The starting design is a 91-residue helical minibinder against the addiction module toxin RelE from Bacteria candidate phyla.

Target sequence: MDLIDCGNDLILSDLKRLKKLKSLKEDLKKYFNYHQNQARNGGNLSCQIATNQGFKICKQRVGTSNPKMSPSEGCRLWFVITQDGYYVKCLLYSAKEEKKFPKRKCFDAVYCKLSEFLDR

Starting design: DDDDDDDDYERHFLSNYGLLPESKFKKLLKLFYGKKADRLIKLYEELDIDSVTSEEEAKEKAKKIMEAGKNDEVIKNFGEFVEIVALRRLQ

The binder rests on the target through its first two helices. From helix 1, Phe13 sits among target Phe55, Ile57, Phe107, Val110 and Tyr111, while Asn16 and Tyr17 also meet target Tyr111. From helix 2, Leu28 and Leu31 lie against target Leu118, and Lys24 forms a salt bridge with target Asp119. Binder Phe32 and Tyr33 reach the target loop spanning Gln53 to Phe55. All structures here are modeled, so every effect on binding is a prediction. Each design is built from and compared with the best so far, called the parent.

## Design 1: positions 13 and 34

Changing phenylalanine 13 to tyrosine and glycine 34 to lysine is expected to give a weaker binder. In the parent, Phe13 occupies a hydrophobic patch and Gly34 only grazes target Gln83 and Asp84. The variant cannot be placed reliably. Burying a hydroxyl or losing glycine's flexibility could each be costly, but their effects are not separated.

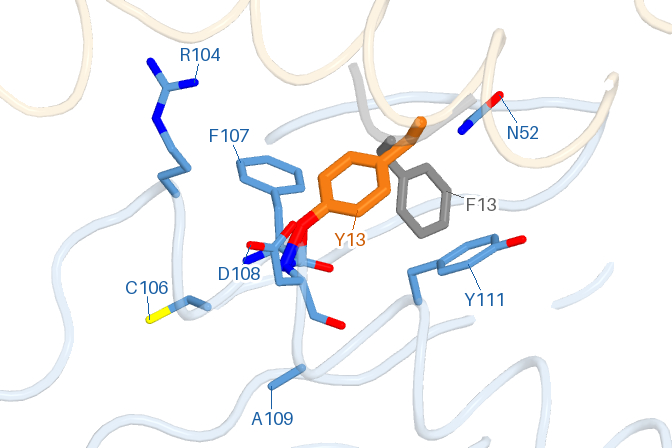
Phenylalanine 13 to tyrosine, with the old side chain gray, the new one orange, and target residues including Phe107 and Tyr111 blue. Only one of the repeated predictions is pictured each time, with dashes for its possible hydrogen bonds; a bond that most other predictions lack is treated as absent in the text.

## Design 2: position 32

With phenylalanine 32 changed to glutamine, the design is expected to be a weaker binder. The parent's ring contacts target Phe55 and Leu114, and its backbone hydrogen-bonds to that of target Gln83. Glutamine's contacts are uncertain, but a polar amide is probably a poor match for those nonpolar neighbors.

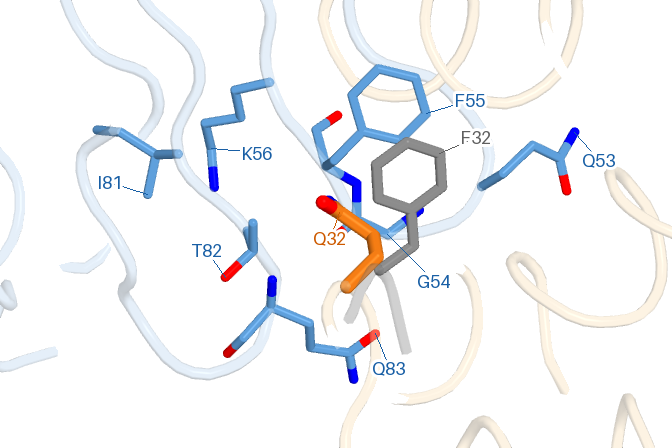
Phenylalanine 32 to glutamine, overlaid on the parent's pose near target Phe55, Thr82 and Gln83.

## Design 3: position 10

The substitution of glutamate 10 to aspartate is predicted to weaken binding. Glu10 rests against target Ala50, whereas the variant has no dependable placement. Aspartate keeps the charge on a shorter side chain, which may reach this surface less well.

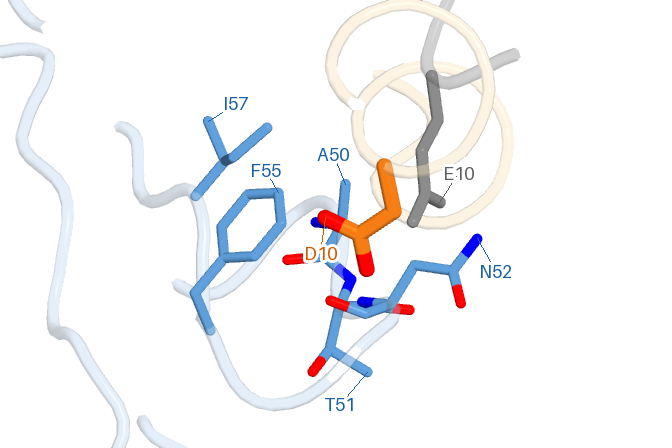
Glutamate 10 to aspartate, overlaid on the parent's pose near target Ala50, Thr51 and Phe55.

## Design 4: positions 13 and 31

This design changes phenylalanine 13 to lysine and leucine 31 to phenylalanine, and is expected to be a weaker binder. Its arrangement on the target is unresolved. Lysine would bring a charge into the hydrophobic site of binder Phe13, and a rigid ring might crowd the space Leu31 fills beside target Thr82, Phe117 and Leu118. Either could be responsible.

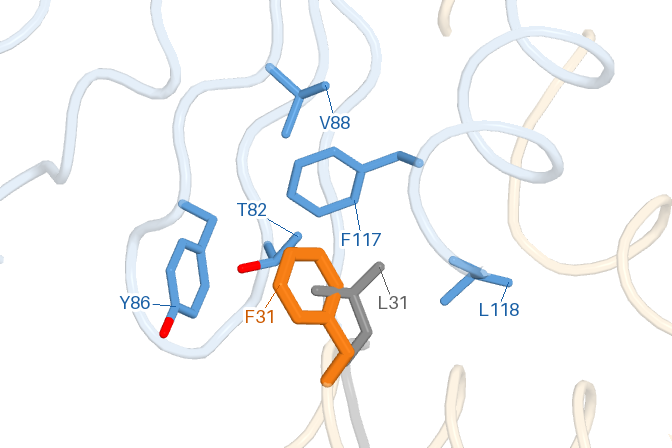
Leucine 31 to phenylalanine, overlaid on the parent's pose beside target Thr82, Phe117 and Leu118.

## Design 5: position 33

When tyrosine 33 is changed to arginine, a weaker binder is expected. Tyr33 lies over target Gln53 and Gly54 and hydrogen-bonds to the Gln53 backbone. The model leaves arginine's contacts unsettled, though a flexible, charged chain may cover this loop less well than a flat ring.

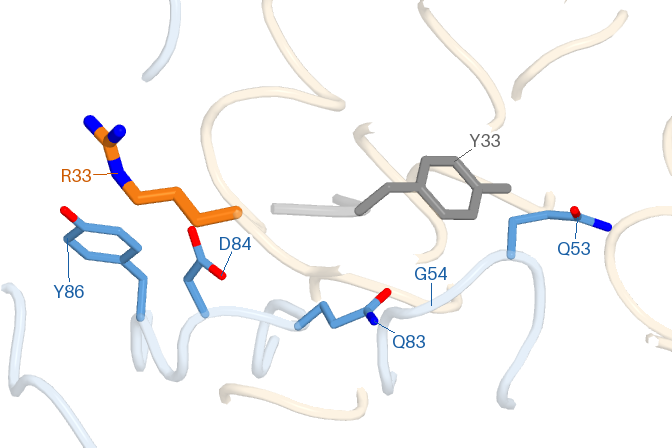
Tyrosine 33 to arginine, overlaid on the parent's pose near target Gln53 and Gly54.

## Design 6: positions 9 and 31

Together, tyrosine 9 to aspartate and leucine 31 to tryptophan are expected to make a weaker binder. The parent's Tyr9 contacts target Lys103, Arg104 and Phe107, and its Leu31 meets target Thr82, Phe117 and Leu118. No trustworthy complex emerges for the variant. Tryptophan may be too bulky, but neither substitution is tested alone.

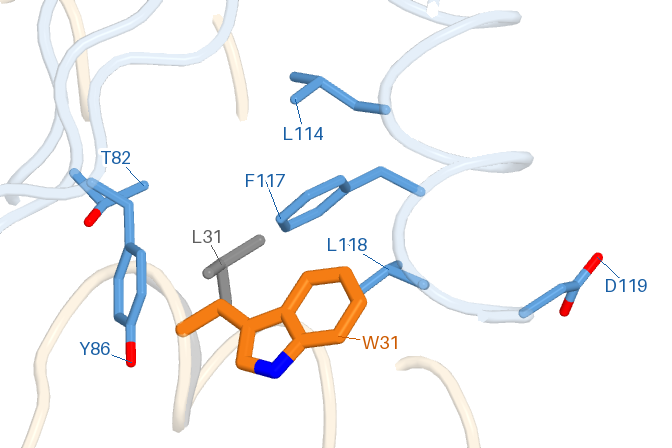
Leucine 31 to tryptophan, overlaid on the parent's pose near target Thr82, Phe117 and Leu118.

## Design 7: positions 16 and 27

Asparagine 16 to isoleucine, paired with lysine 27 to tryptophan, yields a predicted weaker binder. Binder Asn16 contacts target Tyr111 and shares a backbone hydrogen bond with it, while Lys27 only brushes target Leu118. With the variant's position uncertain, the contacts do not explain the loss.

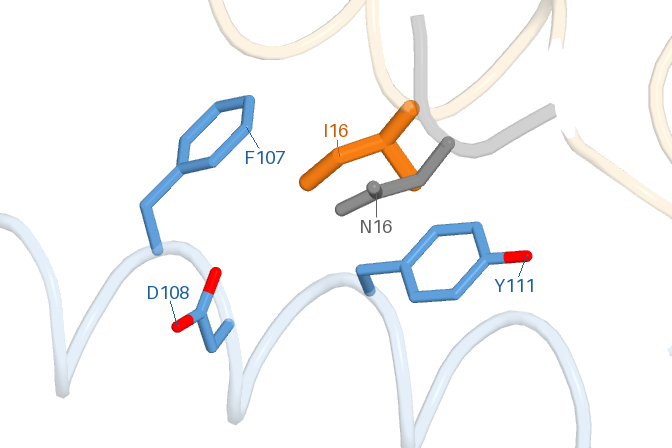
Asparagine 16 to isoleucine beside target Phe107, Asp108 and Tyr111.

## Design 8: positions 17 and 77

Changing tyrosine 17 to leucine and asparagine 77 to glycine is expected to give a stronger binder. Leu17 meets target Tyr111 as the tyrosine did. In helix 5, Asn77 skims target Asn52 and Gln53, and glycine skims only the latter. Binder Leu14 also loses its contact with target Gln53. These changes offer no clear reason for the gain. Both substitutions are carried forward.

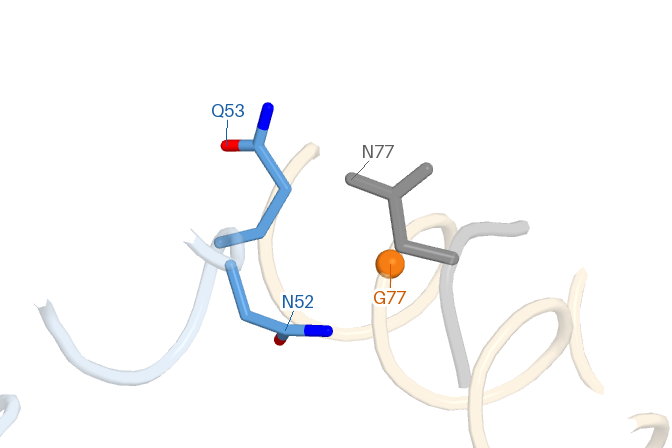
Asparagine 77 to glycine near target Asn52 and Gln53.

## Design 9: position 32

With phenylalanine 32 changed to tryptophan, a weaker binder is expected. The larger ring keeps the old contacts and adds target Val80 and Thr82. Elsewhere, however, binder Leu31 leaves target Leu118, and binder His12 loses a hydrogen bond to target Asp108. The extra bulk may disturb how both helices sit.

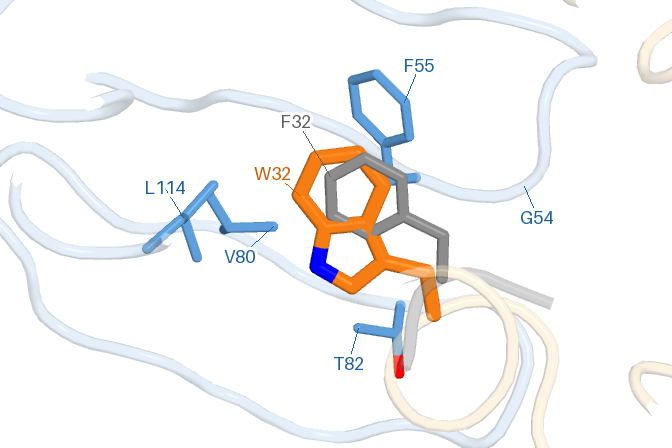
Phenylalanine 32 to tryptophan among target Phe55, Val80, Thr82 and Leu114.

## Design 10: position 3

Aspartate 3 to tryptophan leaves predicted binding about the same. Asp3, early in helix 1, has no consistent target contact, and tryptophan only just reaches target Arg104. Binder Phe81 gains contact with target Gln53, while binder His12 loses a hydrogen bond to target Arg104. The position appears peripheral, and the parent is retained.

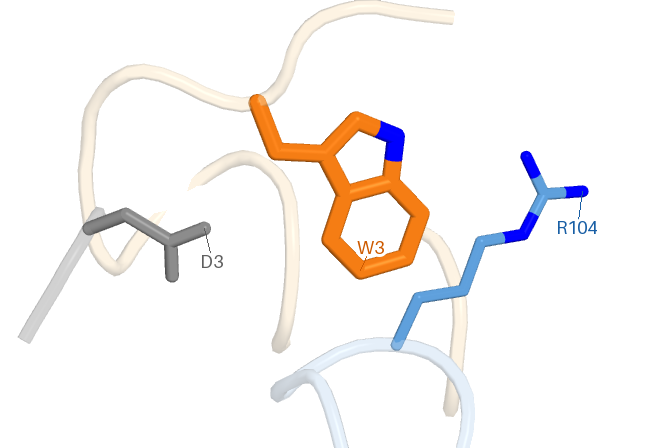
Aspartate 3 to tryptophan near target Arg104, with the parent overlaid on the new pose.

## Design 11: position 9

The design with tyrosine 9 changed to asparagine is expected to be a stronger binder. Tyrosine lies against target Lys103, Arg104 and Phe107. Asparagine keeps the Phe107 contact and hydrogen-bonds to Arg104, as binder His12 gives up its own bond to that arginine. A small, neutral hydrogen-bonding group seems to suit this charged rim, and Asn9 joins the parent.

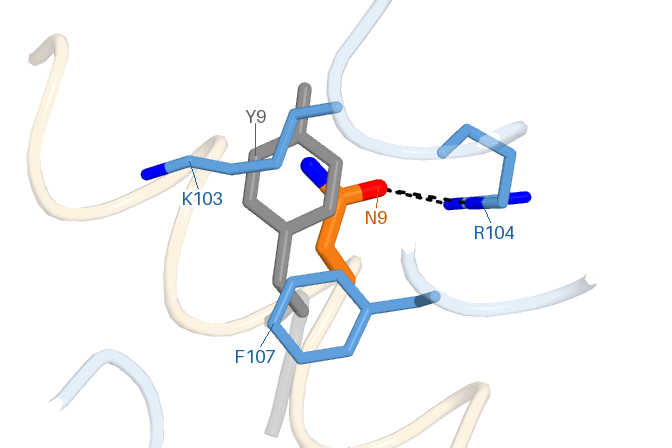
Tyrosine 9 to asparagine beside target Lys103, Arg104 and Phe107.

## Design 12: positions 12 and 17

Histidine 12 to tyrosine and leucine 17 to isoleucine together give a predicted weaker binder. Tyr12 preserves the contact with target Arg104 and the hydrogen bond to target Asp108, now also resting against the latter. Ile17 still meets target Tyr111, but binder Leu31 loses contact with target Tyr86. The largely conserved contacts leave the cause unclear.

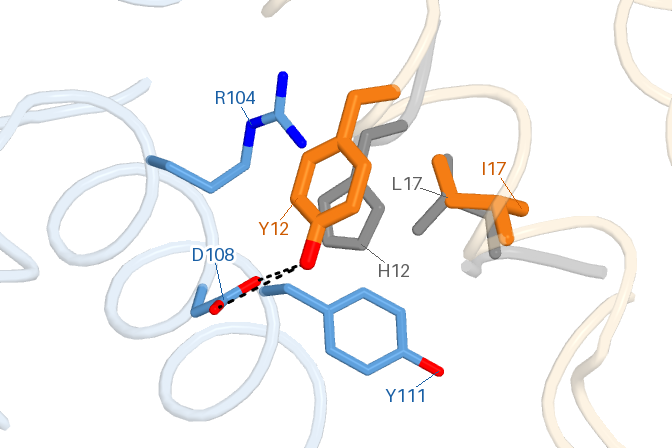
Histidine 12 to tyrosine and leucine 17 to isoleucine, with target Arg104, Asp108 and Tyr111.

## Design 13: positions 28, 33, 34 and 74

This design combines leucine 28 to phenylalanine, tyrosine 33 to tryptophan, glycine 34 to leucine and valine 74 to alanine. It is expected to be a much weaker binder. The parent's Leu28 and Tyr33 engage target Leu118 and the Gln53 loop, respectively, while its Gly34 and Val74 make only glancing contact. The variant finds no convincing placement. Enlarging several side chains in and after helix 2 may spoil the fit, although no single substitution can be blamed.

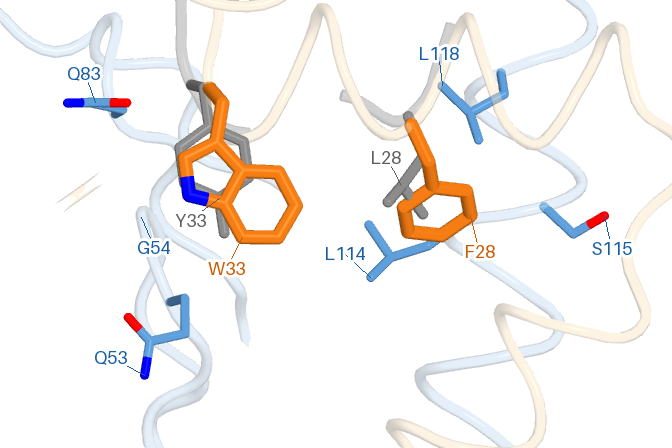
Tyrosine 33 to tryptophan and leucine 28 to phenylalanine, with target Gln53, Gly54 and Leu118.

## Design 14: positions 10 and 16

When glutamate 10 is changed to methionine and asparagine 16 to leucine, a stronger binder is expected. In this parent, Glu10 merely brushes target Ile49, whereas methionine lies along target Ala50, Thr51, Asn52 and Phe55. Leu16 keeps contact with target Tyr111 without the backbone hydrogen bond. Binder Tyr33 leaves target Gln53 and hydrogen-bonds to target Asn52. Better nonpolar coverage plausibly explains the gain, but the credit belongs to the pair, and both are kept.

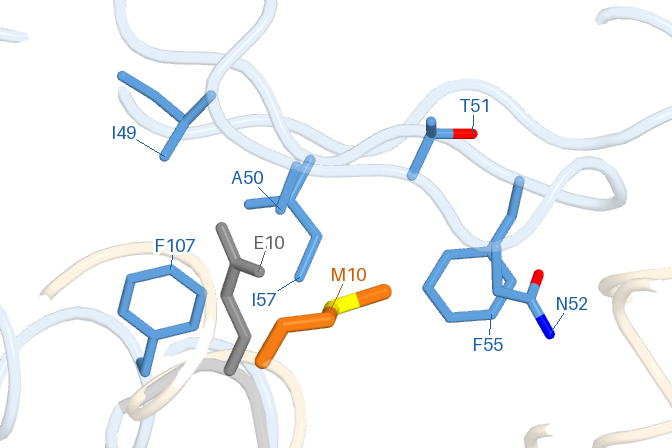
Glutamate 10 to methionine beside target Ile49, Ala50, Thr51, Asn52 and Phe55.

## Design 15: positions 1, 8, 20 and 32

Aspartate 1 to asparagine, aspartate 8 to glutamate, leucine 20 to methionine and phenylalanine 32 to leucine are together expected to make a stronger binder. Binder residue 1 has no lasting contact in either form, and Glu8 loses the salt bridge that Asp8 makes with target Arg104. Met20, in the loop between the helices, keeps contact with target Tyr111 and extends to target Ser115 and Leu118. Leu32 retains target Phe55 and the backbone bond to target Gln83, but no longer reaches target Leu114.

Elsewhere, binder Lys35 gains a backbone hydrogen bond to target Asp84, binder Val74 settles against target Gly54, and binder Leu31 loses a backbone bond to target Thr82. Methionine's wider reach may contribute, though it is not isolated. All four substitutions enter the parent.

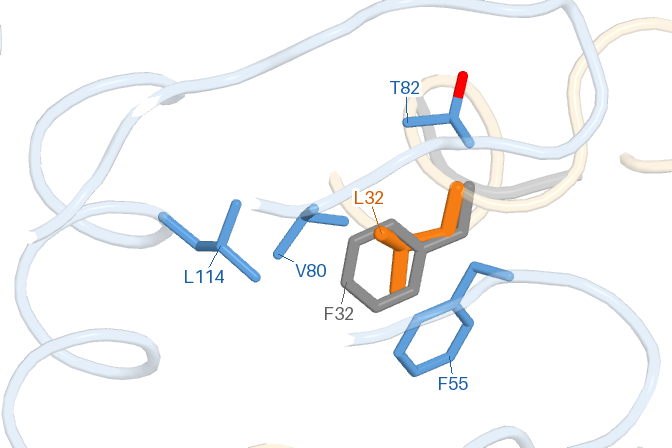
Phenylalanine 32 to leucine among target Phe55, Val80, Thr82 and Leu114.

## Design 16: positions 16, 28, 74 and 77

Combining leucine 16 to tryptophan, leucine 28 to tyrosine, valine 74 to tyrosine and glycine 77 to glutamine is expected to give a much weaker binder. Trp16 adds a backbone hydrogen bond to target Tyr111. Tyr28 spreads from target Leu118 onto Tyr111, Leu114 and Ser115, and bonds to the Tyr111 backbone. Tyr74 trades target Gly54 for Gln53, and Gln77 hydrogen-bonds to target Asn52.

Despite these and other new contacts, binder Phe13 loses target Phe107 and Leu114, and binder Met20 loses target Ser115. The larger side chains may collectively pry the central phenylalanine from its site.

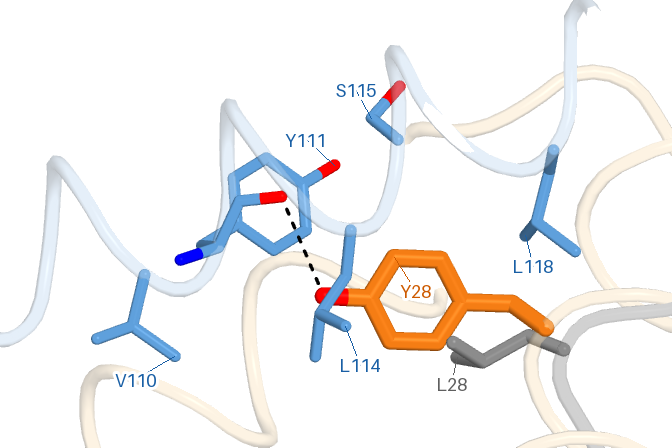
Leucine 28 to tyrosine beside target Tyr111, Leu114, Ser115 and Leu118.

## Design 17: position 6

Changing aspartate 6 to glutamine gives a predicted weaker binder. Both side chains contact target Ile49, but only aspartate forms a salt bridge with target Lys103. Binder Met10 also loses contact with target Asn52. Removal of the charge pair is the likeliest explanation, and Asp6 stays.

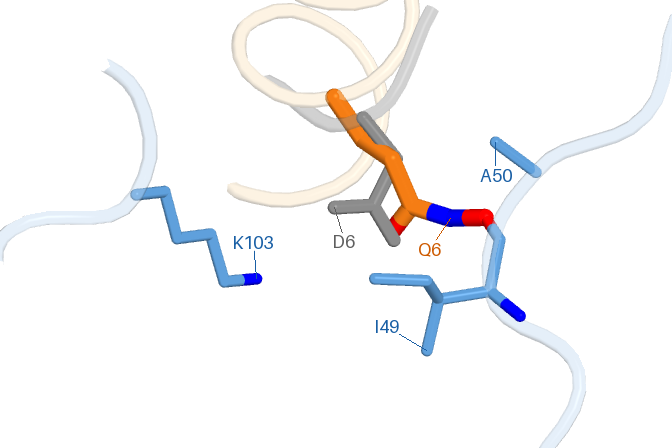
Aspartate 6 to glutamine near target Ile49, Ala50 and Lys103.

## The resulting design

Design 15 is the best overall and is expected to be a much stronger binder than the starting design. It carries the substitutions from designs 8, 11, 14 and 15, and its interface is modeled with confidence.

Final sequence: NDDDDDDENMRHFLSLLGLMPESKFKKLLKLLYGKKADRLIKLYEELDIDSVTSEEEAKEKAKKIMEAGKNDEVIKGFGEFVEIVALRRLQ

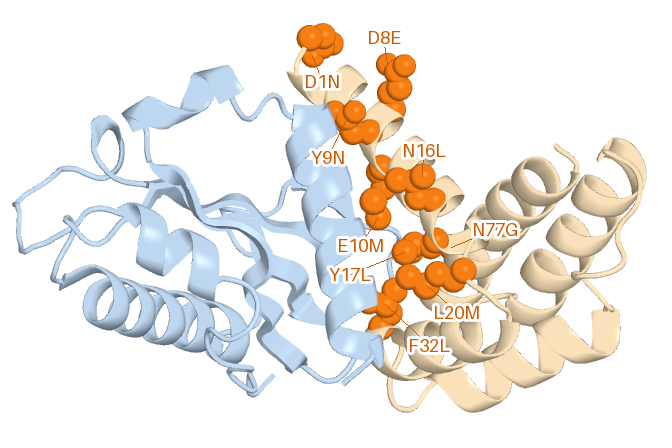
The final complex, with the target pale blue, the binder pale orange, and side chains that differ from the start as orange spheres.

## What the target favors

The predictions favor a hydrophobic center built on binder Phe13, set among target Phe55, Ile57, Phe107, Val110, Tyr111 and Leu114. Around it they favor moderately sized nonpolar side chains: leucines at binder positions 16 and 17 for target Tyr111, at 28 and 31 for target Leu118, and at 14 and 32 for target Phe55, with methionines at 10 and 20. The introduced leucines and methionines are supported only in combination with other substitutions.

At the rim, the favored binder pairs Asp6 with target Lys103, Asn9 with target Arg104, and Tyr33 with the target loop around Gly54, each backed by a single-substitution comparison. It also retains the hydrogen bond from His12 to target Asp108 and the salt bridge from Lys24 to target Asp119.

The predictions disfavor glutamine or tryptophan at binder position 32, aspartate at 10, arginine at 33, and neutral glutamine at 6. Combined substitutions also caution against polar groups at 13 and large aromatic rings at 28 or 31. Added contact appears to be a poor trade when its bulk loosens the existing hydrophobic interface.